Modelling substitutions in an antibody Fv against a DUF3240 domain-containing protein

The target is a DUF3240 domain-containing protein: MPEQVIFTLNVPTDLKDDVVDKLITFSSITGFNLKTISGYSKEHSQFDIAEQVEGYRAFYQIEVLIPLTDIKQLKASLNPICQPAKLKYWLTPVIESAHF

The starting Fv, with heavy chain (HC) and light chain (LC) each numbered sequentially: VH: QVQLVQSGAEVKKPGASVKVSCKAFGYTFTDYFIHWVRQAPGQGLEWVGWIHINIPYQRYAQKFQGRVTMTRDTSISTAYMELSRLRSDDTAVYYCARTEGDLHLALASWGQGTMVTVSS VL: DIQMTQSPSSVSASVGDRVTIACQASQYISGELNWYQQRPGKAPQLLIYKGSDLHSGVPSRFSGSGSGTDFTLTINSLQPEDFATYYCQQNLLLKLTFGGGTKLEIK

The predicted pose of the binder on its target:
Amino acid sequence: MPEQVIFTLNVPTDLKDDVVDKLITFSSITGFNLKTISGYSKEHSQFDIAEQVEGYRAFYQIEVLIPLTDIKQLKASLNPICQPAKLKYWLTPVIESAHF
Amino acid sequence: QVQLVQSGAEVKKPGASVKVSCKAFGYTFTDYFIHWVRQAPGQGLEWVGWIHINIPYQRYAQKFQGRVTMTRDTSISTAYMELSRLRSDDTAVYYCARTEGDLHLALASWGQGTMVTVSS
Amino acid sequence: DIQMTQSPSSVSASVGDRVTIACQASQYISGELNWYQQRPGKAPQLLIYKGSDLHSGVPSRFSGSGSGTDFTLTINSLQPEDFATYYCQQNLLLKLTFGGGTKLEIK
């Protein structure tokens, strides 16, 4: 079992600030990365008009290094924001994390 | 004992700015967040924004974007809210409030309020 | 944004009565709902957090219930000092929203 994981979450622009606010309140998170990505999907049910024309959806991808033991709390905190929007997340095991 | 002490009442003209202070006592100022909430006379409570004390992060209600700035001075355990381009409907009591703790973010401690009156 | 709808807007009751105040969120907020009491001329004071947990020093005659979108504040055996306005507030999001308030008047 890895000691730490990277929690990765794709967040639409309209939910990004609310998710970031939640992450900022977690004391076990010392920081996170925010990236702009373009997501391509054959499922169009959530696209706005501009996205429907372009065939993709603009997202922020958030990466959080966090202890595995804190994942349950993090998911519970985010679930009411993320579950209604069916936001995609995944966990990546971390072999080692340290500072030089 | 936790205490938040705010600056005194202000009378301003439309178009001016006001800066309200909130000095914290009885706890480690950098461990908690500060929310600002206002209440117009005879009206309910309206959230203005919040500031993270330990890092430079703040968030404002959409209605105040571009007019409000929240800052802090950790050396004197004081948070500030500055509201610019004042108009008569900004007349309100402005409260600072601190979150209870890490487990829940309810506003357990409130300042006494600062009346800001905007009149020509 | 999450809208909070409080009812009734005012209620008159006698000392000793049981009073209930309702609060409804426009979307699911789980149990992230707080209740505040505001006496005339005073700052609000926290009564209940996380839907049902009593804040330190709050009399046991106050109770909160509900989850999801529908929440209730109950005052059992109303006392003269309970004359105040009561607000619900969600903090599922850190961009807070408050209910419109319920003014409790004592007959």

All structures and binding effects described here are computed predictions, not laboratory measurements.

Step 1. With LC S30D/L93V, predicted affinity increases. In CDR-L3, the smaller Val93 keeps leucine's contacts with target Asp18 and Ile81, while Asp30 in CDR-L1 grazes target Pro80, where serine had no stable contact. These modest differences do not clearly explain the gain. The variant becomes the reference, the best design so far, on which further substitutions are made.

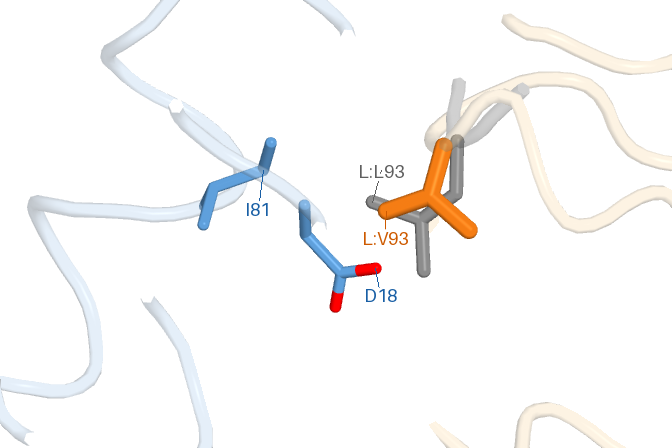
LC L93V beside target Asp18 and Ile81, with the old side chain gray, the new one orange and target residues blue. Only one of the repeated predictions is pictured each time, with dashes for its possible hydrogen bonds; the text goes by what most predictions agree on, which may be fewer bonds.

Step 2. HC Y57I/R59Y, in CDR-H2, decreases predicted affinity sharply. In the reference, HC Tyr57 lies against target Val20 and Ile24 and hydrogen-bonds to Asp21, while HC Arg59 forms salt bridges with target Asp17 and Asp21. The variant cannot be placed reliably, plausibly because it gives up both a hydrogen bond and a positive charge at this acidic patch. The reference stands.

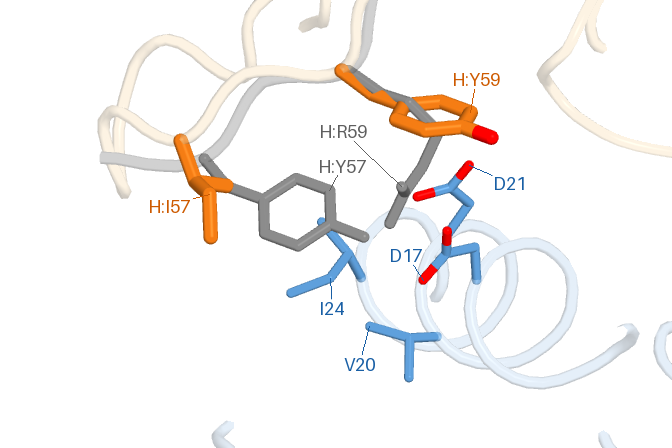
HC Y57I/R59Y laid onto the earlier design's pose, near target Asp17, Val20, Asp21 and Ile24.

Step 3. HC T99M/L105Y, in CDR-H3, brings a large increase in predicted affinity. HC Leu105 only brushed target Lys22; tyrosine rests against it and hydrogen-bonds to target Ser77. HC Met99 just reaches target Thr25, while LC Leu94 loses contact with target Lys22 and Thr25. The longer side chains may fill the interface better, though their contributions cannot be separated. Both are carried forward.

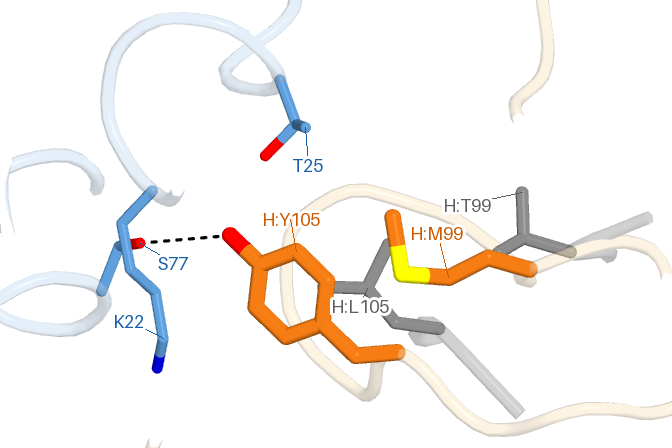
HC T99M/L105Y with target Lys22, Thr25 and Ser77.

Step 4. After HC R59H/LC L94R, predicted affinity decreases steeply, and no reliable binding mode emerges. Histidine, shorter and mostly neutral, is unlikely to replace arginine's salt bridges to target Asp17 and Asp21. LC Arg94 adds a charge where leucine touched target Asp21, but does not rescue the pair. Neither is kept.

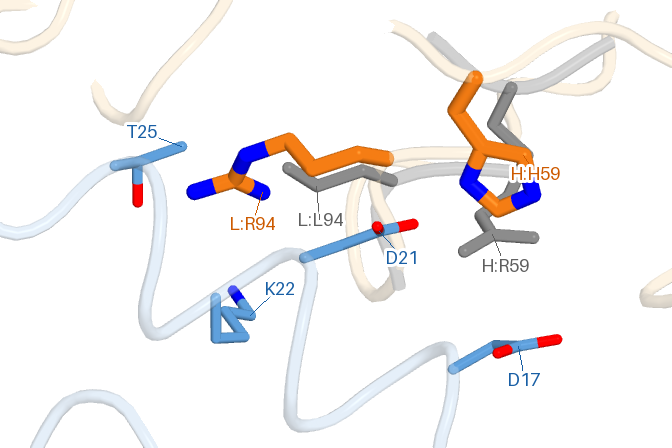
HC R59H/LC L94R with target Asp17, Asp21, Lys22 and Thr25.

Step 5. HC M99S/LC V93N decreases predicted affinity. LC Asn93 still meets target Asp18 but loses Ile81, whose hydrocarbon side chain probably prefers a nonpolar partner. HC Ser99 loses the light touch on target Thr25, and HC Tyr105 shifts its hydrogen bond from target Ser77 to Thr25. Either substitution could be responsible, and both are dropped.

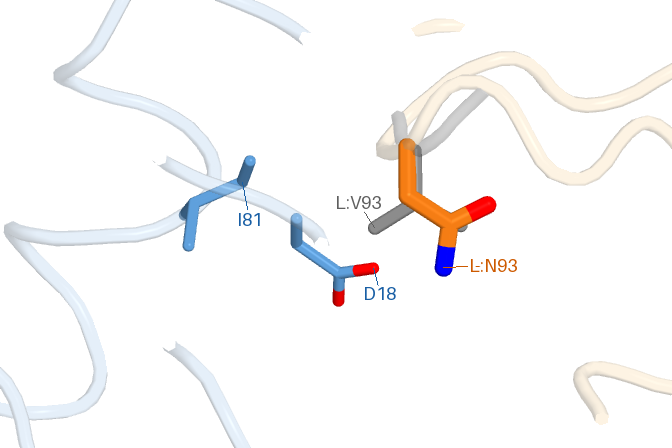
LC V93N with target Asp18 and Ile81.

Step 6. For LC L92A/K95R, predicted affinity increases. LC Ala92 keeps the contact with target Pro80 and the hydrogen bond to Lys22, which uses the antibody backbone and needs no large side chain. LC Arg95 preserves the salt bridge to target Asp18. The gain may be indirect: LC Tyr28 now meets target Pro80 and Gln83, and HC Tyr105 settles against target Ser77. This becomes the reference.

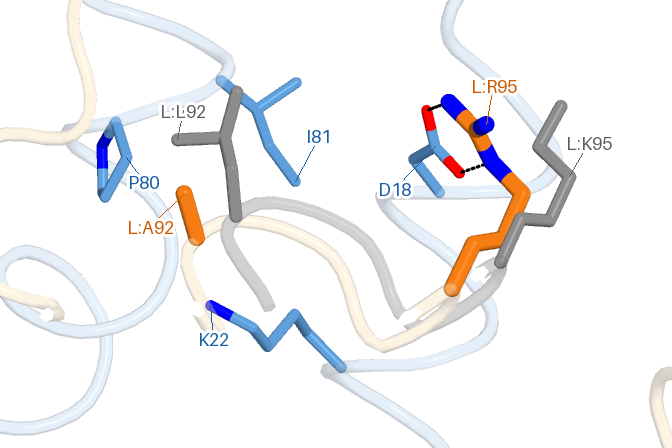
LC L92A/K95R with target Asp18, Lys22, Pro80 and Ile81.

Step 7. HC L103Q/LC L94H leaves predicted affinity about the same. HC position 103 only skims target Gln73 with either residue. LC His94 retains contact with target Asp21 and Lys22 and adds a hydrogen bond to Thr25. Such a bond may merely repay the cost of removing water from polar groups. The reference is retained.

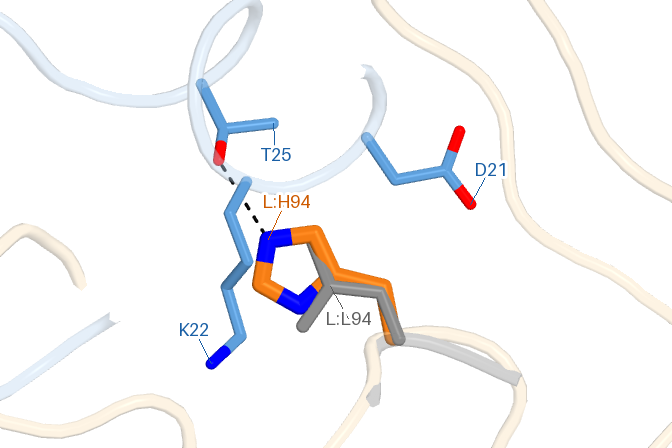
LC L94H with target Asp21, Lys22 and Thr25.

Step 8. With HC I55V/LC Y28F, predicted affinity is essentially unchanged. HC Val55 still touches target Ile24, and LC Phe28 covers target Pro80, Gln83 and Pro84 as tyrosine did. Aromatic rings sit well against prolines, and the hydroxyl appears dispensable. The pair is not adopted.

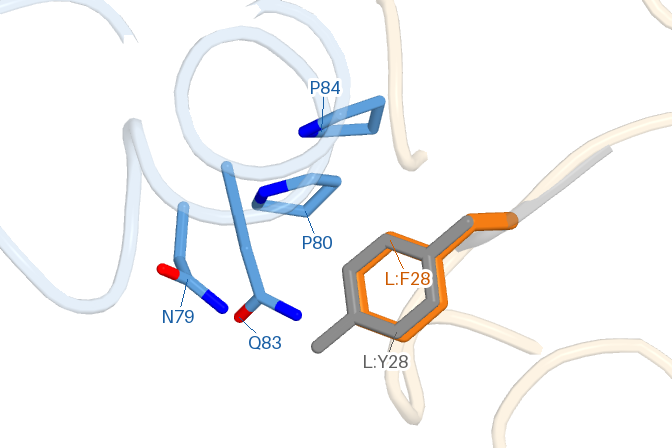
LC Y28F with target Asn79, Pro80, Gln83 and Pro84.

Step 9. HC F33Y/Y57L produces a decrease in predicted affinity. In CDR-H1, Tyr33 gains hydrogen bonds to the target backbone at Ile24 and Thr25. HC Leu57, however, loses the hydrogen bond to target Asp21 and the contact with Val20, and scarcely reaches Ile24. As in step 2, removing HC Tyr57 is a plausible cost. The variant is set aside.

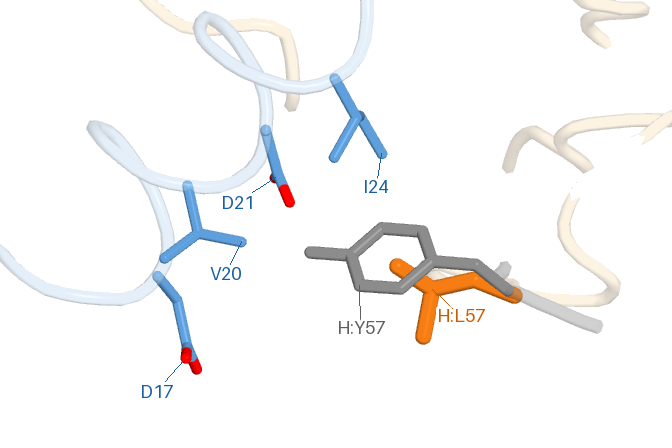
HC Y57L with target Asp17, Val20, Asp21 and Ile24.

Step 10. With LC N91S/R95P, predicted affinity decreases. The backbone of LC Ser91 hydrogen-bonds to target Lys22, but LC Pro95 forfeits the salt bridge to target Asp18. Hydrogen bonds from HC His52 to target Ile24 and from HC Tyr105 to target Ser77 also disappear, suggesting a shifted fit besides the lost charge. Neither substitution is kept.

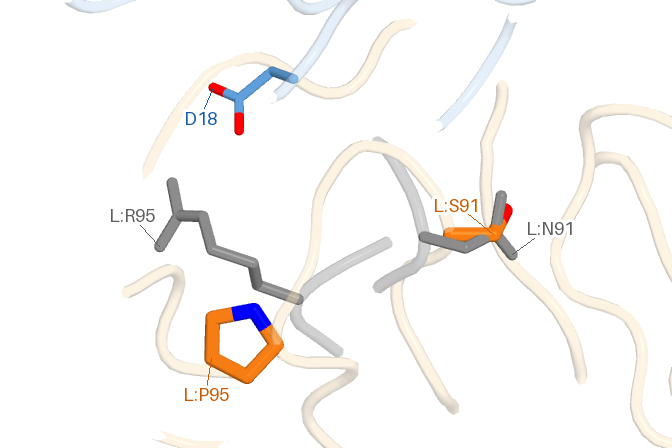
LC N91S/R95P with target Asp18.

Step 11. HC F33R/Y105E decreases predicted affinity. HC Glu105 forms a salt bridge with target Lys22 but gives up Ser77, while HC Arg33 stays against target Thr25. Nearby, HC Trp50 loses its packing on target Ile24, and HC His52 its hydrogen bond there. Burying new charges may cost more than the salt bridge returns. The reference holds.

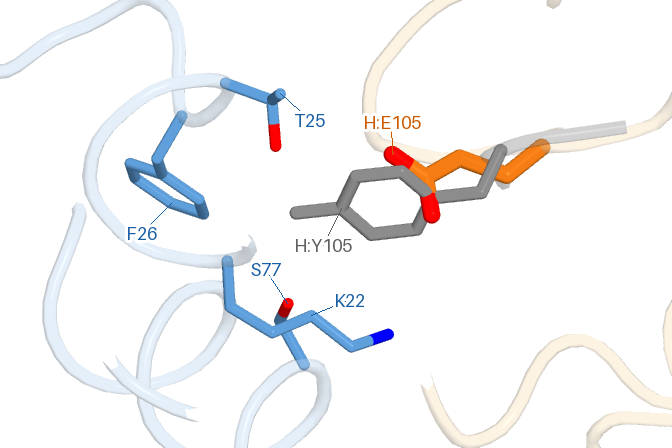
HC Y105E with target Lys22, Thr25, Phe26 and Ser77.

Step 12. HC R59Y/LC L94I causes a large decrease in predicted affinity, leaving no dependable model of the complex. Isoleucine is a conservative replacement beside target Asp21 and Lys22, so the likelier cause is losing the salt bridge from HC Arg59 to target Asp21. Steps 2 and 4 agree, although neither changes that arginine alone. The pair is discarded.

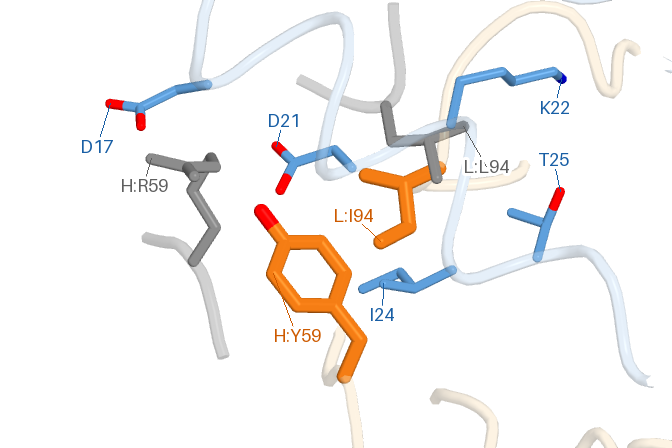
HC R59Y/LC L94I with target Asp17, Asp21, Lys22, Ile24 and Thr25.

Step 13. Under HC F33P/D102P, predicted affinity holds roughly steady. HC Pro33 loses contact with target Thr25. In CDR-H3, Pro102 drops aspartate's hydrogen bonds to target Ser27, but keeps Phe26 and the backbone bond to Gln73. New contacts from HC Pro102 and Tyr105 to target Thr25 may compensate. The reference stays.

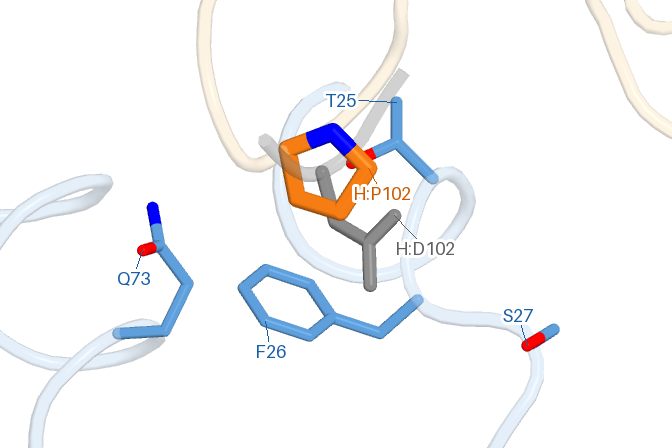
HC D102P with target Thr25, Phe26, Ser27 and Gln73.

Step 14. With HC H52F/LC R95S comes a decrease in predicted affinity. In CDR-H2, Phe52 touches target Ile24 but cannot hydrogen-bond to its backbone as histidine did. LC Ser95 loses the salt bridge to target Asp18. Step 10 lost both interactions too, so either or both may matter. The variant is dropped.

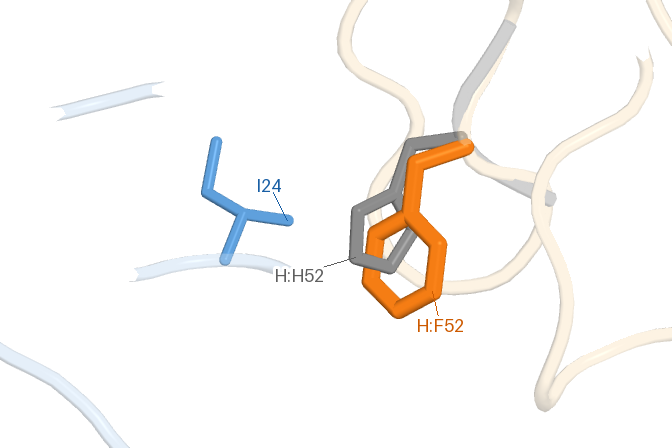
HC H52F with target Ile24.

Step 15. HC F33T/D102S makes little difference to predicted affinity. HC Thr33 only grazes target Thr25, and HC Ser102 keeps target Phe26 while losing the hydrogen bonds to Ser27 and Gln73. Those bonds seem to contribute little overall. The reference is unchanged.

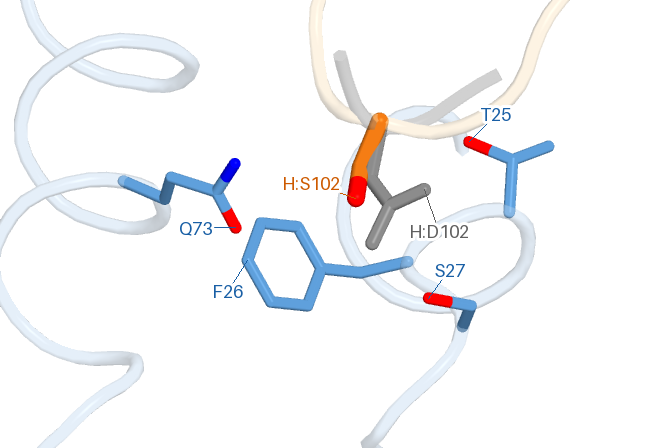
HC D102S with target Thr25, Phe26, Ser27 and Gln73.

Step 16. After HC D102L/L103F, predicted affinity remains about level. HC Leu102 lies against target Phe26 and Gln73 without bonding to Ser27, and HC Phe103 hardly reaches target Gln73. This stretch of CDR-H3 appears to tolerate extra hydrophobic bulk without benefiting from it. Neither substitution is adopted.

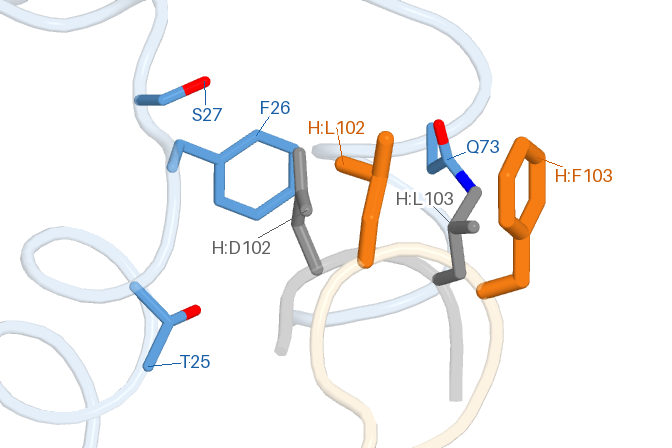
HC D102L/L103F with target Thr25, Phe26, Ser27 and Gln73.

Step 17. HC Y105T/LC Y28W yields no appreciable change in predicted affinity. HC Thr105 loses tyrosine's contacts with target Lys22 and Ser77, while the larger LC Trp28 extends to target Asn79, and HC Met99 and LC Leu94 gain packing on target Thr25. These gains may offset the loss, or HC Tyr105 may matter less than step 3 suggests. The reference stands.

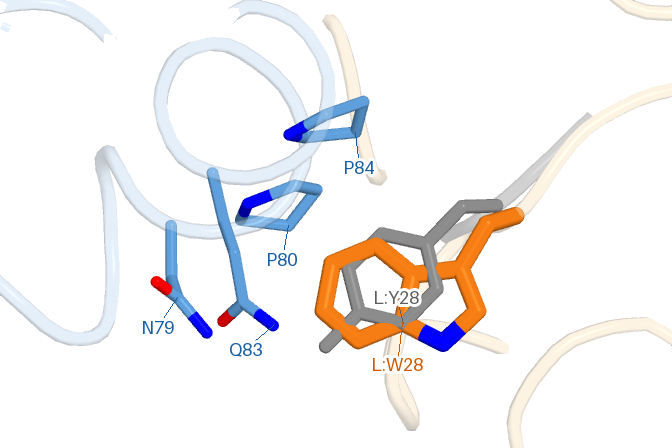
LC Y28W with target Asn79, Pro80, Gln83 and Pro84.

The best design overall is the reference from step 6, with much higher predicted affinity than the start and a confidently modelled interface. It carries HC T99M/L105Y and LC S30D/L92A/L93V/K95R: VH: QVQLVQSGAEVKKPGASVKVSCKAFGYTFTDYFIHWVRQAPGQGLEWVGWIHINIPYQRYAQKFQGRVTMTRDTSISTAYMELSRLRSDDTAVYYCARMEGDLHYALASWGQGTMVTVSS VL: DIQMTQSPSSVSASVGDRVTIACQASQYIDGELNWYQQRPGKAPQLLIYKGSDLHSGVPSRFSGSGSGTDFTLTINSLQPEDFATYYCQQNAVLRLTFGGGTKLEIK

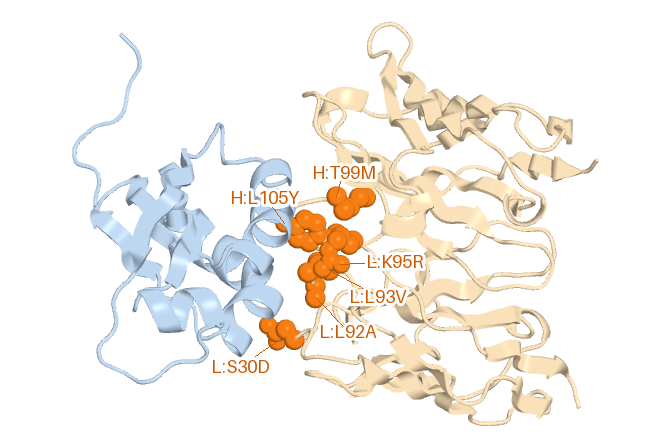
The final complex, with the target pale blue, the binder pale orange and side chains that differ from the start as orange spheres.

Because substitutions come in pairs, the preferences of single positions are inferences. Most consistently, the predictions favor positive charge facing the target's acidic helix: HC Arg59 at target Asp17 and Asp21, and arginine or lysine at LC 95 for target Asp18. Alongside, they favor rings that both pack and hydrogen-bond, namely HC Tyr57 at target Val20, Asp21 and Ile24, and HC His52 at target Ile24. HC Trp50 also covers this helix but is untested.

Around target Pro80 and Ile81, the predictions favor an aromatic residue at LC 28 and compact nonpolar residues at LC 92 and 93, with LC Asp30 hydrogen-bonding to target Asn79 in the final model. HC Met99 and Tyr105 are favored together near target Lys22, Thr25 and Ser77, although HC Thr105 is tolerated alongside LC Trp28. HC 102 and 103 accept varied side chains, and HC 33 can be smaller.

The predictions argue against removing the basic anchors, making HC 57 aliphatic and, less certainly, making LC 93 polar or charging HC 33 and 105 together. A new hydrogen bond or salt bridge is no guarantee of higher predicted affinity, especially when established contacts are lost along the way.